Side-chain requirements for an antibody against a DUF3144 protein

The site on the DUF3144 domain-containing protein from Nitrososphaerota poses a mixed chemical problem. Nonpolar side chains on a helix and an adjoining loop lie among charged residues and exposed backbone, so a binder has to cover greasy surface without leaving buried polar groups unpaired.

Target sequence: MNKEISDFIKNHIEMLVSQTKAYQPFIKTAFPAMNMADACMNLIAANAFSVFLSQYAMRMLSPTESDYMEFGTLIAQYVNKINEIFPK

Starting antibody Fv: VH: EVQLVQSGAEVKKPGASVKVSCKASGYSSTFDTTHWVRQAPGQGLEWIGGIVPFFDIKKYRQKFQGRVTMTADTSTSTVYMELSSLRSEDTAVYYCARPGSTKETSSYIYGFDVWGQGTLVTVSS VL: DVQVTQSPSSLSASVGDRVTITCRSSQSLLDSDGINLLSWYLHKPGKAPQLLIYEASNRASGVPDRFSGSGSGTDFTLTISSLQPEDFATYYCMQSYSALRTFGQGTKVEIK

Every structure and binding outcome described here is computed rather than measured. Antibody residues carry the prefix H: or L: for the heavy or light chain, target residues carry none, and numbering is sequential along each chain. Each mutant is made from the best design so far, called the reference, and is compared with it. Mutations are carried forward only when a mutant becomes the reference.

The first mutation, H:F55I, replaces a ring that lies against L53, S54 and A57 on the target helix. The target is predicted to find this mutant an essentially unchanged partner. Isoleucine reaches the same residues, while H:T33 gains a hydrogen bond to S62 and H:F31 leaves L53. An aromatic ring appears unnecessary for covering this patch.

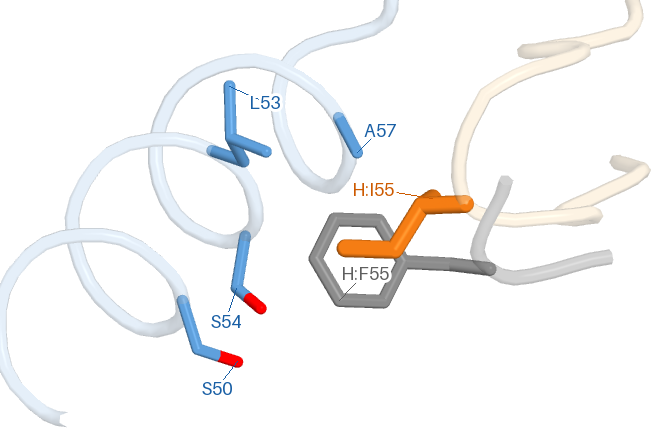
H:F55I beside S50, L53, S54 and A57, with the old side chain gray, the new one orange and target residues blue. Only one of the repeated predictions is pictured each time, with dashes for its possible hydrogen bonds; the text follows the consensus of the predictions, so the two can differ.

H:G50M+H:P99L enlarges two residues that graze M60, the proline also brushing S62. The mutant is expected to bind far less tightly. No reliable pose emerges, so crowding near M60 is only a possibility, and neither mutation can be singled out.

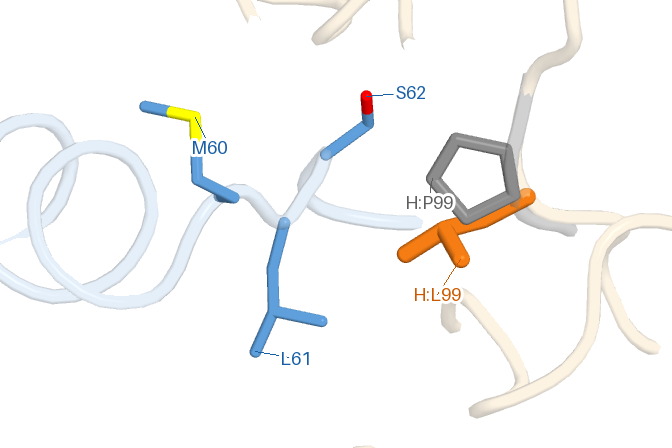
H:P99L near M60, L61 and S62, with the mutant superimposed on the reference pose.

H:T33V swaps a hydroxyl for a methyl group. The threonine rests on M60 and L61, hydrogen bonds to the L61 backbone, and bonds to S62 through its own backbone. Predicted binding is enhanced, and this mutant becomes the reference. Valine gives up the bond to L61 but keeps the other contacts, and H:I57 now meets A57. A nonpolar group of similar size probably suits the methionine and leucine well enough to outweigh the lost bond.

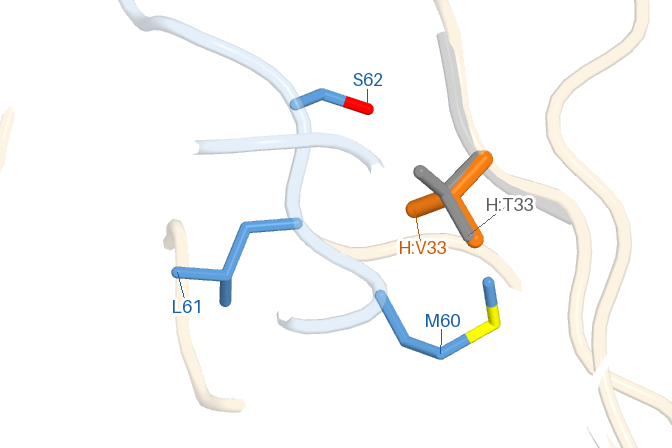
H:T33V beside M60, L61 and S62.

H:G50N places an amide side chain on the glycine at the edge of M60. The computed effect on binding is strongly negative, and the complex cannot be modelled with confidence. Because this mutation stands alone, it implicates the position itself, which may lack room for a side chain or need the backbone freedom of glycine.

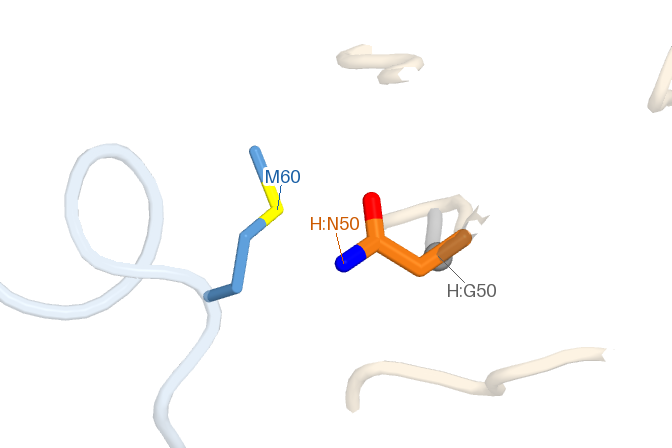
H:G50N beside M60.

H:F31Y+H:S106K alters a ring seated on F49 and L53 and a serine that skims T64 and S66. The complex is predicted to be about as stable as before. Tyrosine holds L53 but not F49, and lysine remains as peripheral as serine, suggesting that both positions have some latitude.

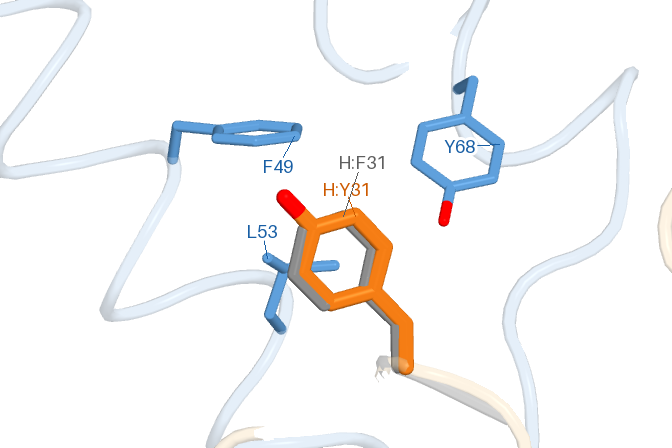
H:F31Y with F49, L53 and Y68.

H:F31Y+H:D32N pairs the same change at F49 and L53 with neutralization of an aspartate that only just reaches S62. In the prediction, the target finds this mutant much the same partner. Tyrosine again keeps only L53, and asparagine hydrogen bonds to S62. The new bond brings no evident net gain, perhaps because it merely replaces one to water.

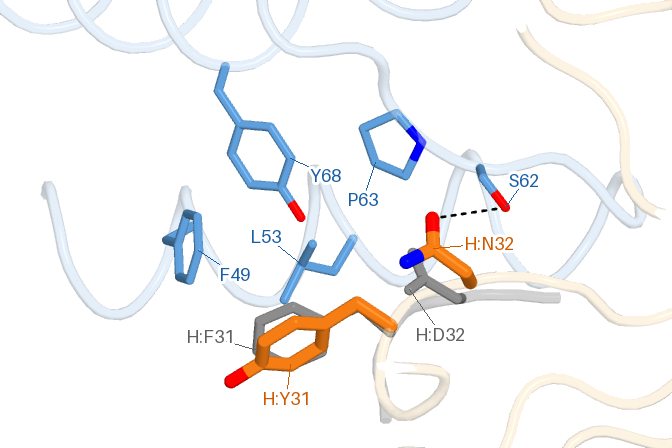
H:F31Y+H:D32N with F49, L53, S62, P63 and Y68.

L:D33V removes an aspartate that lies against N2 and K3 and hydrogen bonds to the K3 backbone. This binder is expected to hold the target less tightly. Valine touches only K3, the bond from L:D31 to N2 disappears, and H:I109 leaves T64. The target's amino terminus probably favors a hydrogen-bond acceptor, which the valine side chain lacks.

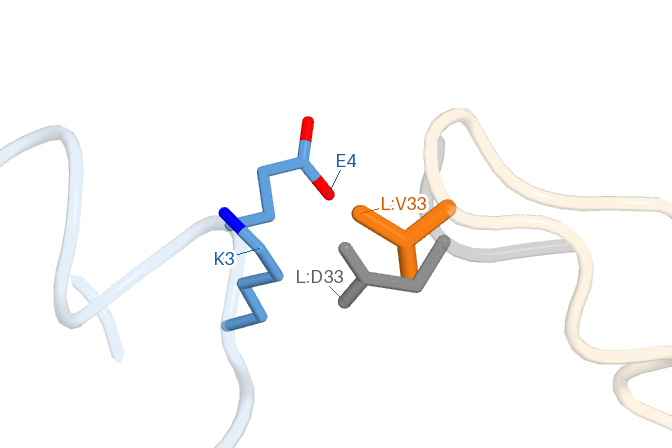
L:D33V near K3 and E4, with the reference superimposed on the mutant pose.

H:G50V+H:Y110F changes the glycine bordering M60 and removes the hydroxyl from a tyrosine resting on L61. Modelled binding is greatly reduced, with no dependable pose to inspect. Given the result for H:G50N, loss of the glycine could suffice, leaving the effect of H:Y110F unknown.

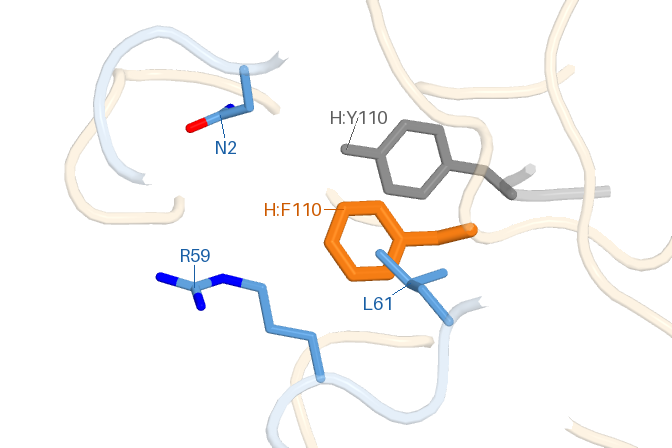
H:Y110F with N2, R59 and L61.

H:G50E+H:V52M puts a charge on the same glycine near M60 and lengthens a residue that contacts A57. The predicted effect is strongly negative, and the binder's placement is uncertain. Nonpolar, polar and charged replacements for H:G50 have now all accompanied large losses, which points to size or backbone geometry more than polarity.

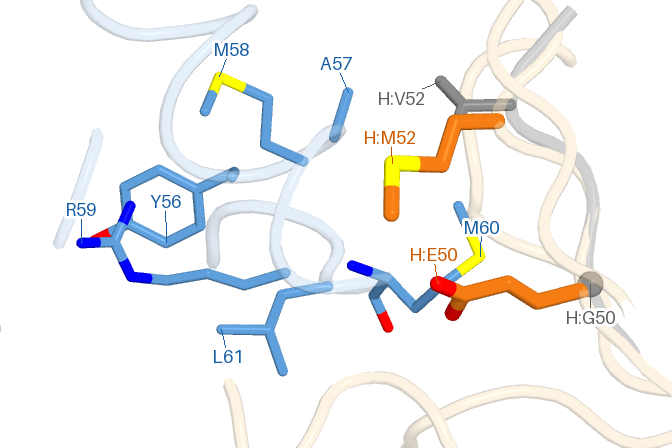
H:G50E+H:V52M near target residues Y56 through L61, with the mutant superimposed on the reference pose.

H:V33I+H:K59W+H:K103A changes the valine on M60 and L61, a lysine lying along M58 and M60, and a lysine in glancing contact with E65. The complex is expected to be far less stable. No trustworthy pose is available to explain this. Extra bulk around M60 is a plausible cause, but the mutations are not separated.

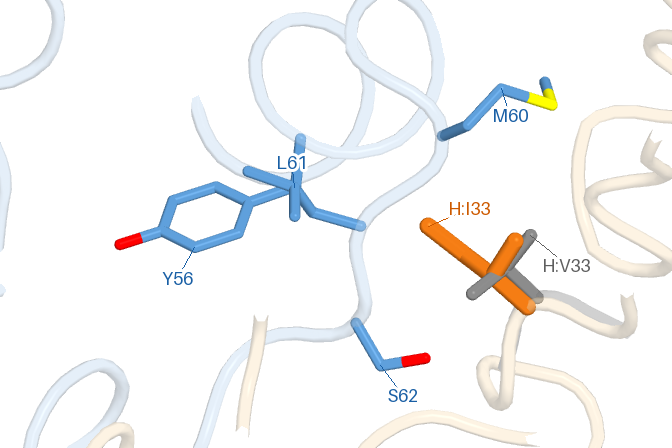
H:V33I near Y56, M60, L61 and S62, with the mutant superimposed on the reference pose.

H:I109Y+L:D31L+L:A99P replaces an isoleucine that currently touches L61 and T64, an aspartate bonded to N2, and an alanine against R59. The target is predicted to find this an equivalent partner. Tyrosine only grazes N2 and L61, leucine rests on N2, and proline keeps R59, while L:S32 loses its bonds to N2 and the E4 backbone. The lost contacts seem dispensable, although opposing effects could cancel.

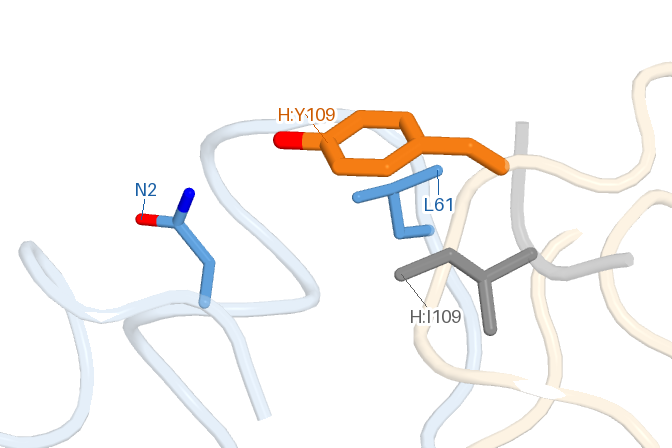
H:I109Y near N2 and L61, with the reference superimposed on the mutant pose.

H:I57L+H:T105K reshapes an isoleucine that meets A57 and replaces a threonine with no persistent target contact. The mutant is predicted to bind more tightly and becomes the reference. Leucine reaches both A57 and M60, H:F54 gains L53, and H:I109 loses T64. The lysine finds no lasting partner, so a better fit of leucine is the likelier explanation, though neither mutation is tested alone.

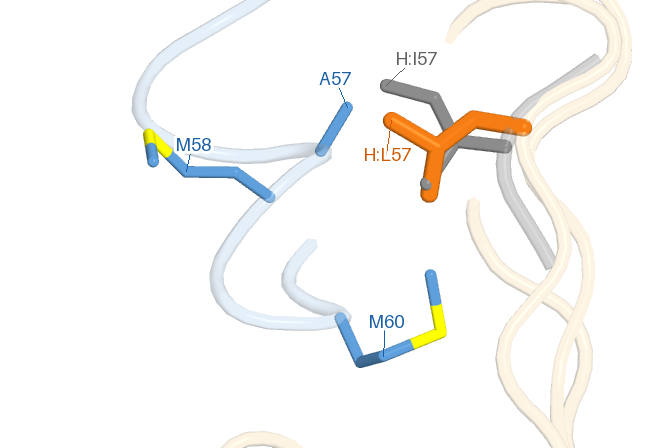
H:I57L with A57, M58 and M60.

H:S106K+H:I109L+L:L37V changes a serine that skims T64 and two residues without consistent target contacts in this reference. Computed binding is enhanced, and all three mutations enter the new reference. H:L109 settles against Y56, L61 and T64, while the other two new residues make no regular contact. H:S107 gains T64, L:D31 loses its bond to N2, and L:D33 no longer packs against K3. The branching of leucine may suit this largely nonpolar patch, but the gain belongs to the combination.

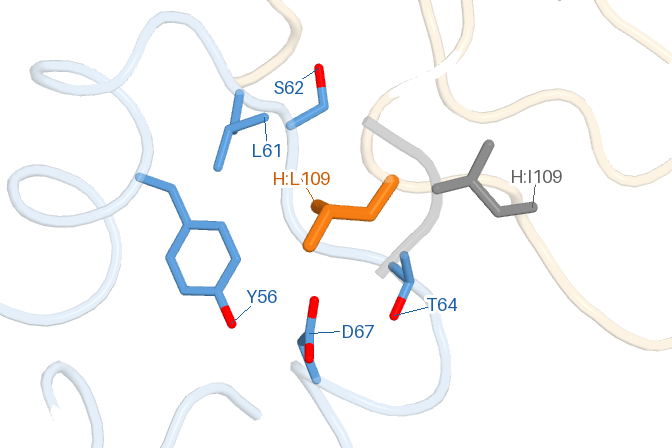
H:I109L with Y56, L61, S62, T64 and D67.

H:L109N+L:R101V makes the residue on Y56, L61 and T64 polar, and removes an arginine that lies against M60 and hydrogen bonds to the backbone of R59 and M60. The modelled effect is strongly negative. Asparagine only brushes L61, S62 and T64, valine fails to engage, and M60 exchanges its packing against H:H35 for L:A99. Losses of both nonpolar contact and backbone bonding probably contribute.

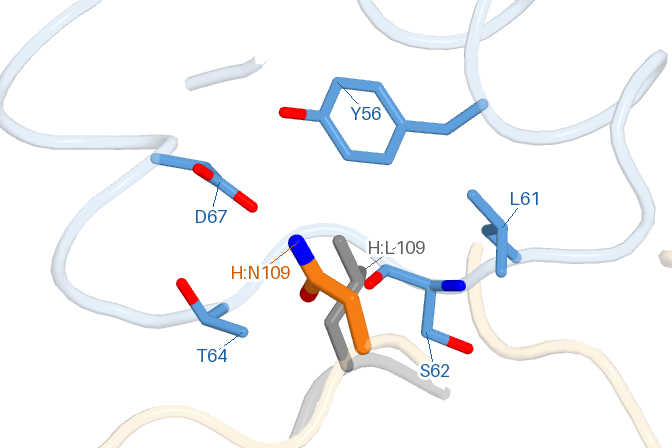
H:L109N with Y56, L61, S62, T64 and D67.

L:R101V alone removes the arginine from R59 and M60 while leaving H:L109 in place. The complex is predicted to be less stable. Valine again makes no lasting contact, and M60 changes partners in the same way. Arginine's reach and hydrogen-bond donors appear to matter, and the larger loss in the preceding mutant suggests that H:L109N carries its own cost.

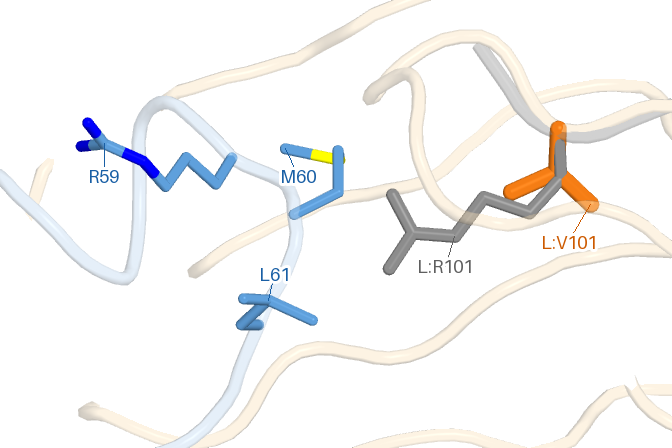
L:R101V beside R59, M60 and L61.

H:F31N+H:L109E replaces the ring on F49 and L53 with an amide, and the leucine on Y56, L61 and T64 with an acid. The target is expected to find this a looser partner. Asparagine keeps L53 and hydrogen bonds to Y68, whereas glutamate retains only T64 and sits close to D67. H:S107 leaves T64, and L:D31 regains its bond to N2. Charge repulsion and lost packing plausibly outweigh the added hydrogen bonds.

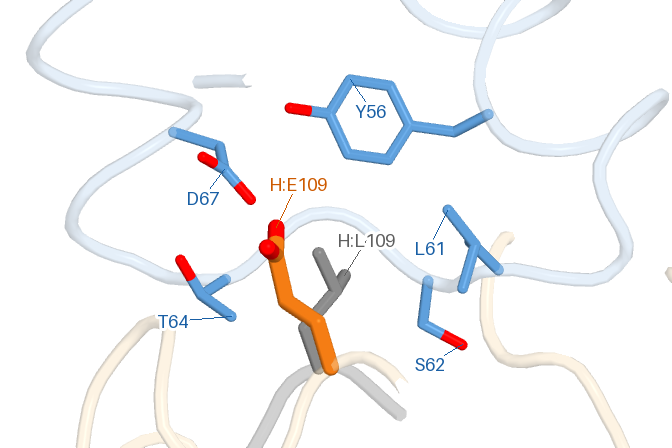
H:L109E with Y56, L61, S62, T64 and D67.

L:D33L replaces the aspartate that now rests on N2 and hydrogen bonds to both N2 and the K3 backbone. The mutant is predicted to bind less tightly. Leucine stays against N2 but forms neither bond. As with valine at this position, nonpolar contact seems a poor substitute for the carboxylate.

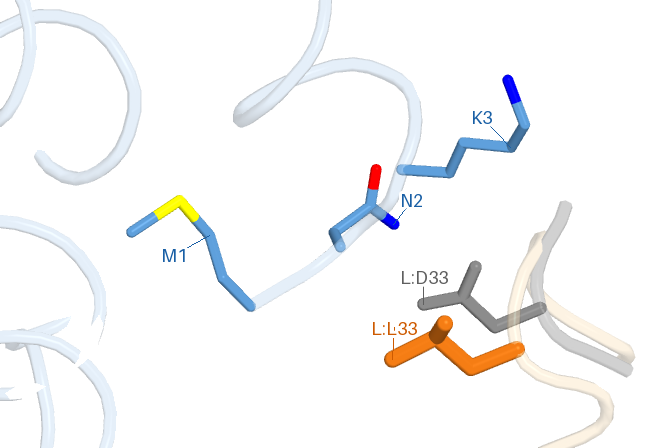
L:D33L beside M1, N2 and K3.

H:V33F+L:D31Y introduces rings in place of the valine that contacts M60, L61 and S62 and an aspartate at the fringe of N2. Predicted binding is sharply reduced, and no convincing pose results. Since L:D31 is replaced without net cost in an earlier combination, crowding by phenylalanine is the more likely cause, although this remains an inference.

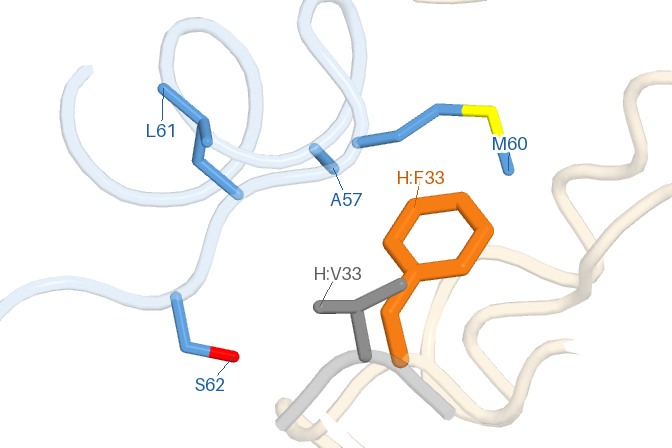
H:V33F with A57, M60, L61 and S62.

The best design overall is H:T33V+H:I57L+H:T105K+H:S106K+H:I109L+L:L37V. It is predicted to bind far better than the starting antibody, and its interface is modelled with confidence.

Final sequence: VH: EVQLVQSGAEVKKPGASVKVSCKASGYSSTFDVTHWVRQAPGQGLEWIGGIVPFFDLKKYRQKFQGRVTMTADTSTSTVYMELSSLRSEDTAVYYCARPGSTKEKKSYLYGFDVWGQGTLVTVSS VL: DVQVTQSPSSLSASVGDRVTITCRSSQSLLDSDGINVLSWYLHKPGKAPQLLIYEASNRASGVPDRFSGSGSGTDFTLTISSLQPEDFATYYCMQSYSALRTFGQGTKVEIK

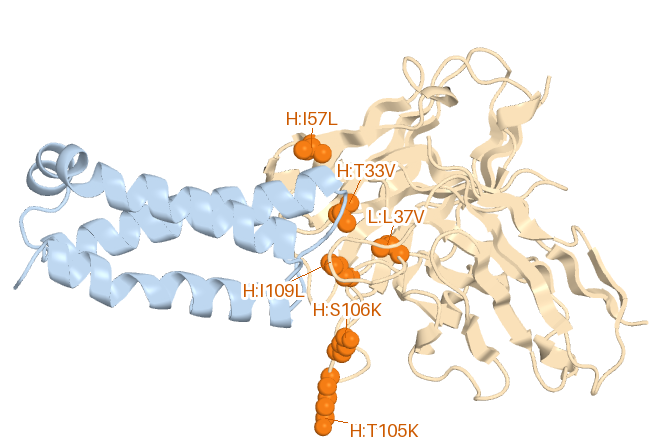
The final complex, with the target pale blue, the binder pale orange and side chains that differ from the start as orange spheres.

The predictions favor a binder that surrounds the target's M60 and L61 with closely fitted nonpolar side chains while hydrogen bonding to the backbone of that loop. H:V33 provides the only gain traced to a single mutation. H:L109 against Y56, L61 and T64, and H:L57 against A57, are favored within their combinations. L:R101 supplies a long donor to the R59 and M60 backbone, and L:D33 supplies an acceptor at N2 and K3. H:H35, H:K59 and H:Y110 also line the loop, though their individual contributions are untested. The helix face from F49 to A57 is covered by nonpolar residues including H:F31, H:F54 and H:F55, with some tolerance of conservative changes at H:F31 and H:F55.

The predictions disfavor any of the tested replacements for H:G50, and nonpolar substitutes for L:D33 or L:R101. On the less direct evidence of combined mutations, they also argue against enlarging H:V33 and against an amide or acid in place of H:L109, where the target offers nonpolar surface next to the negative charge of D67.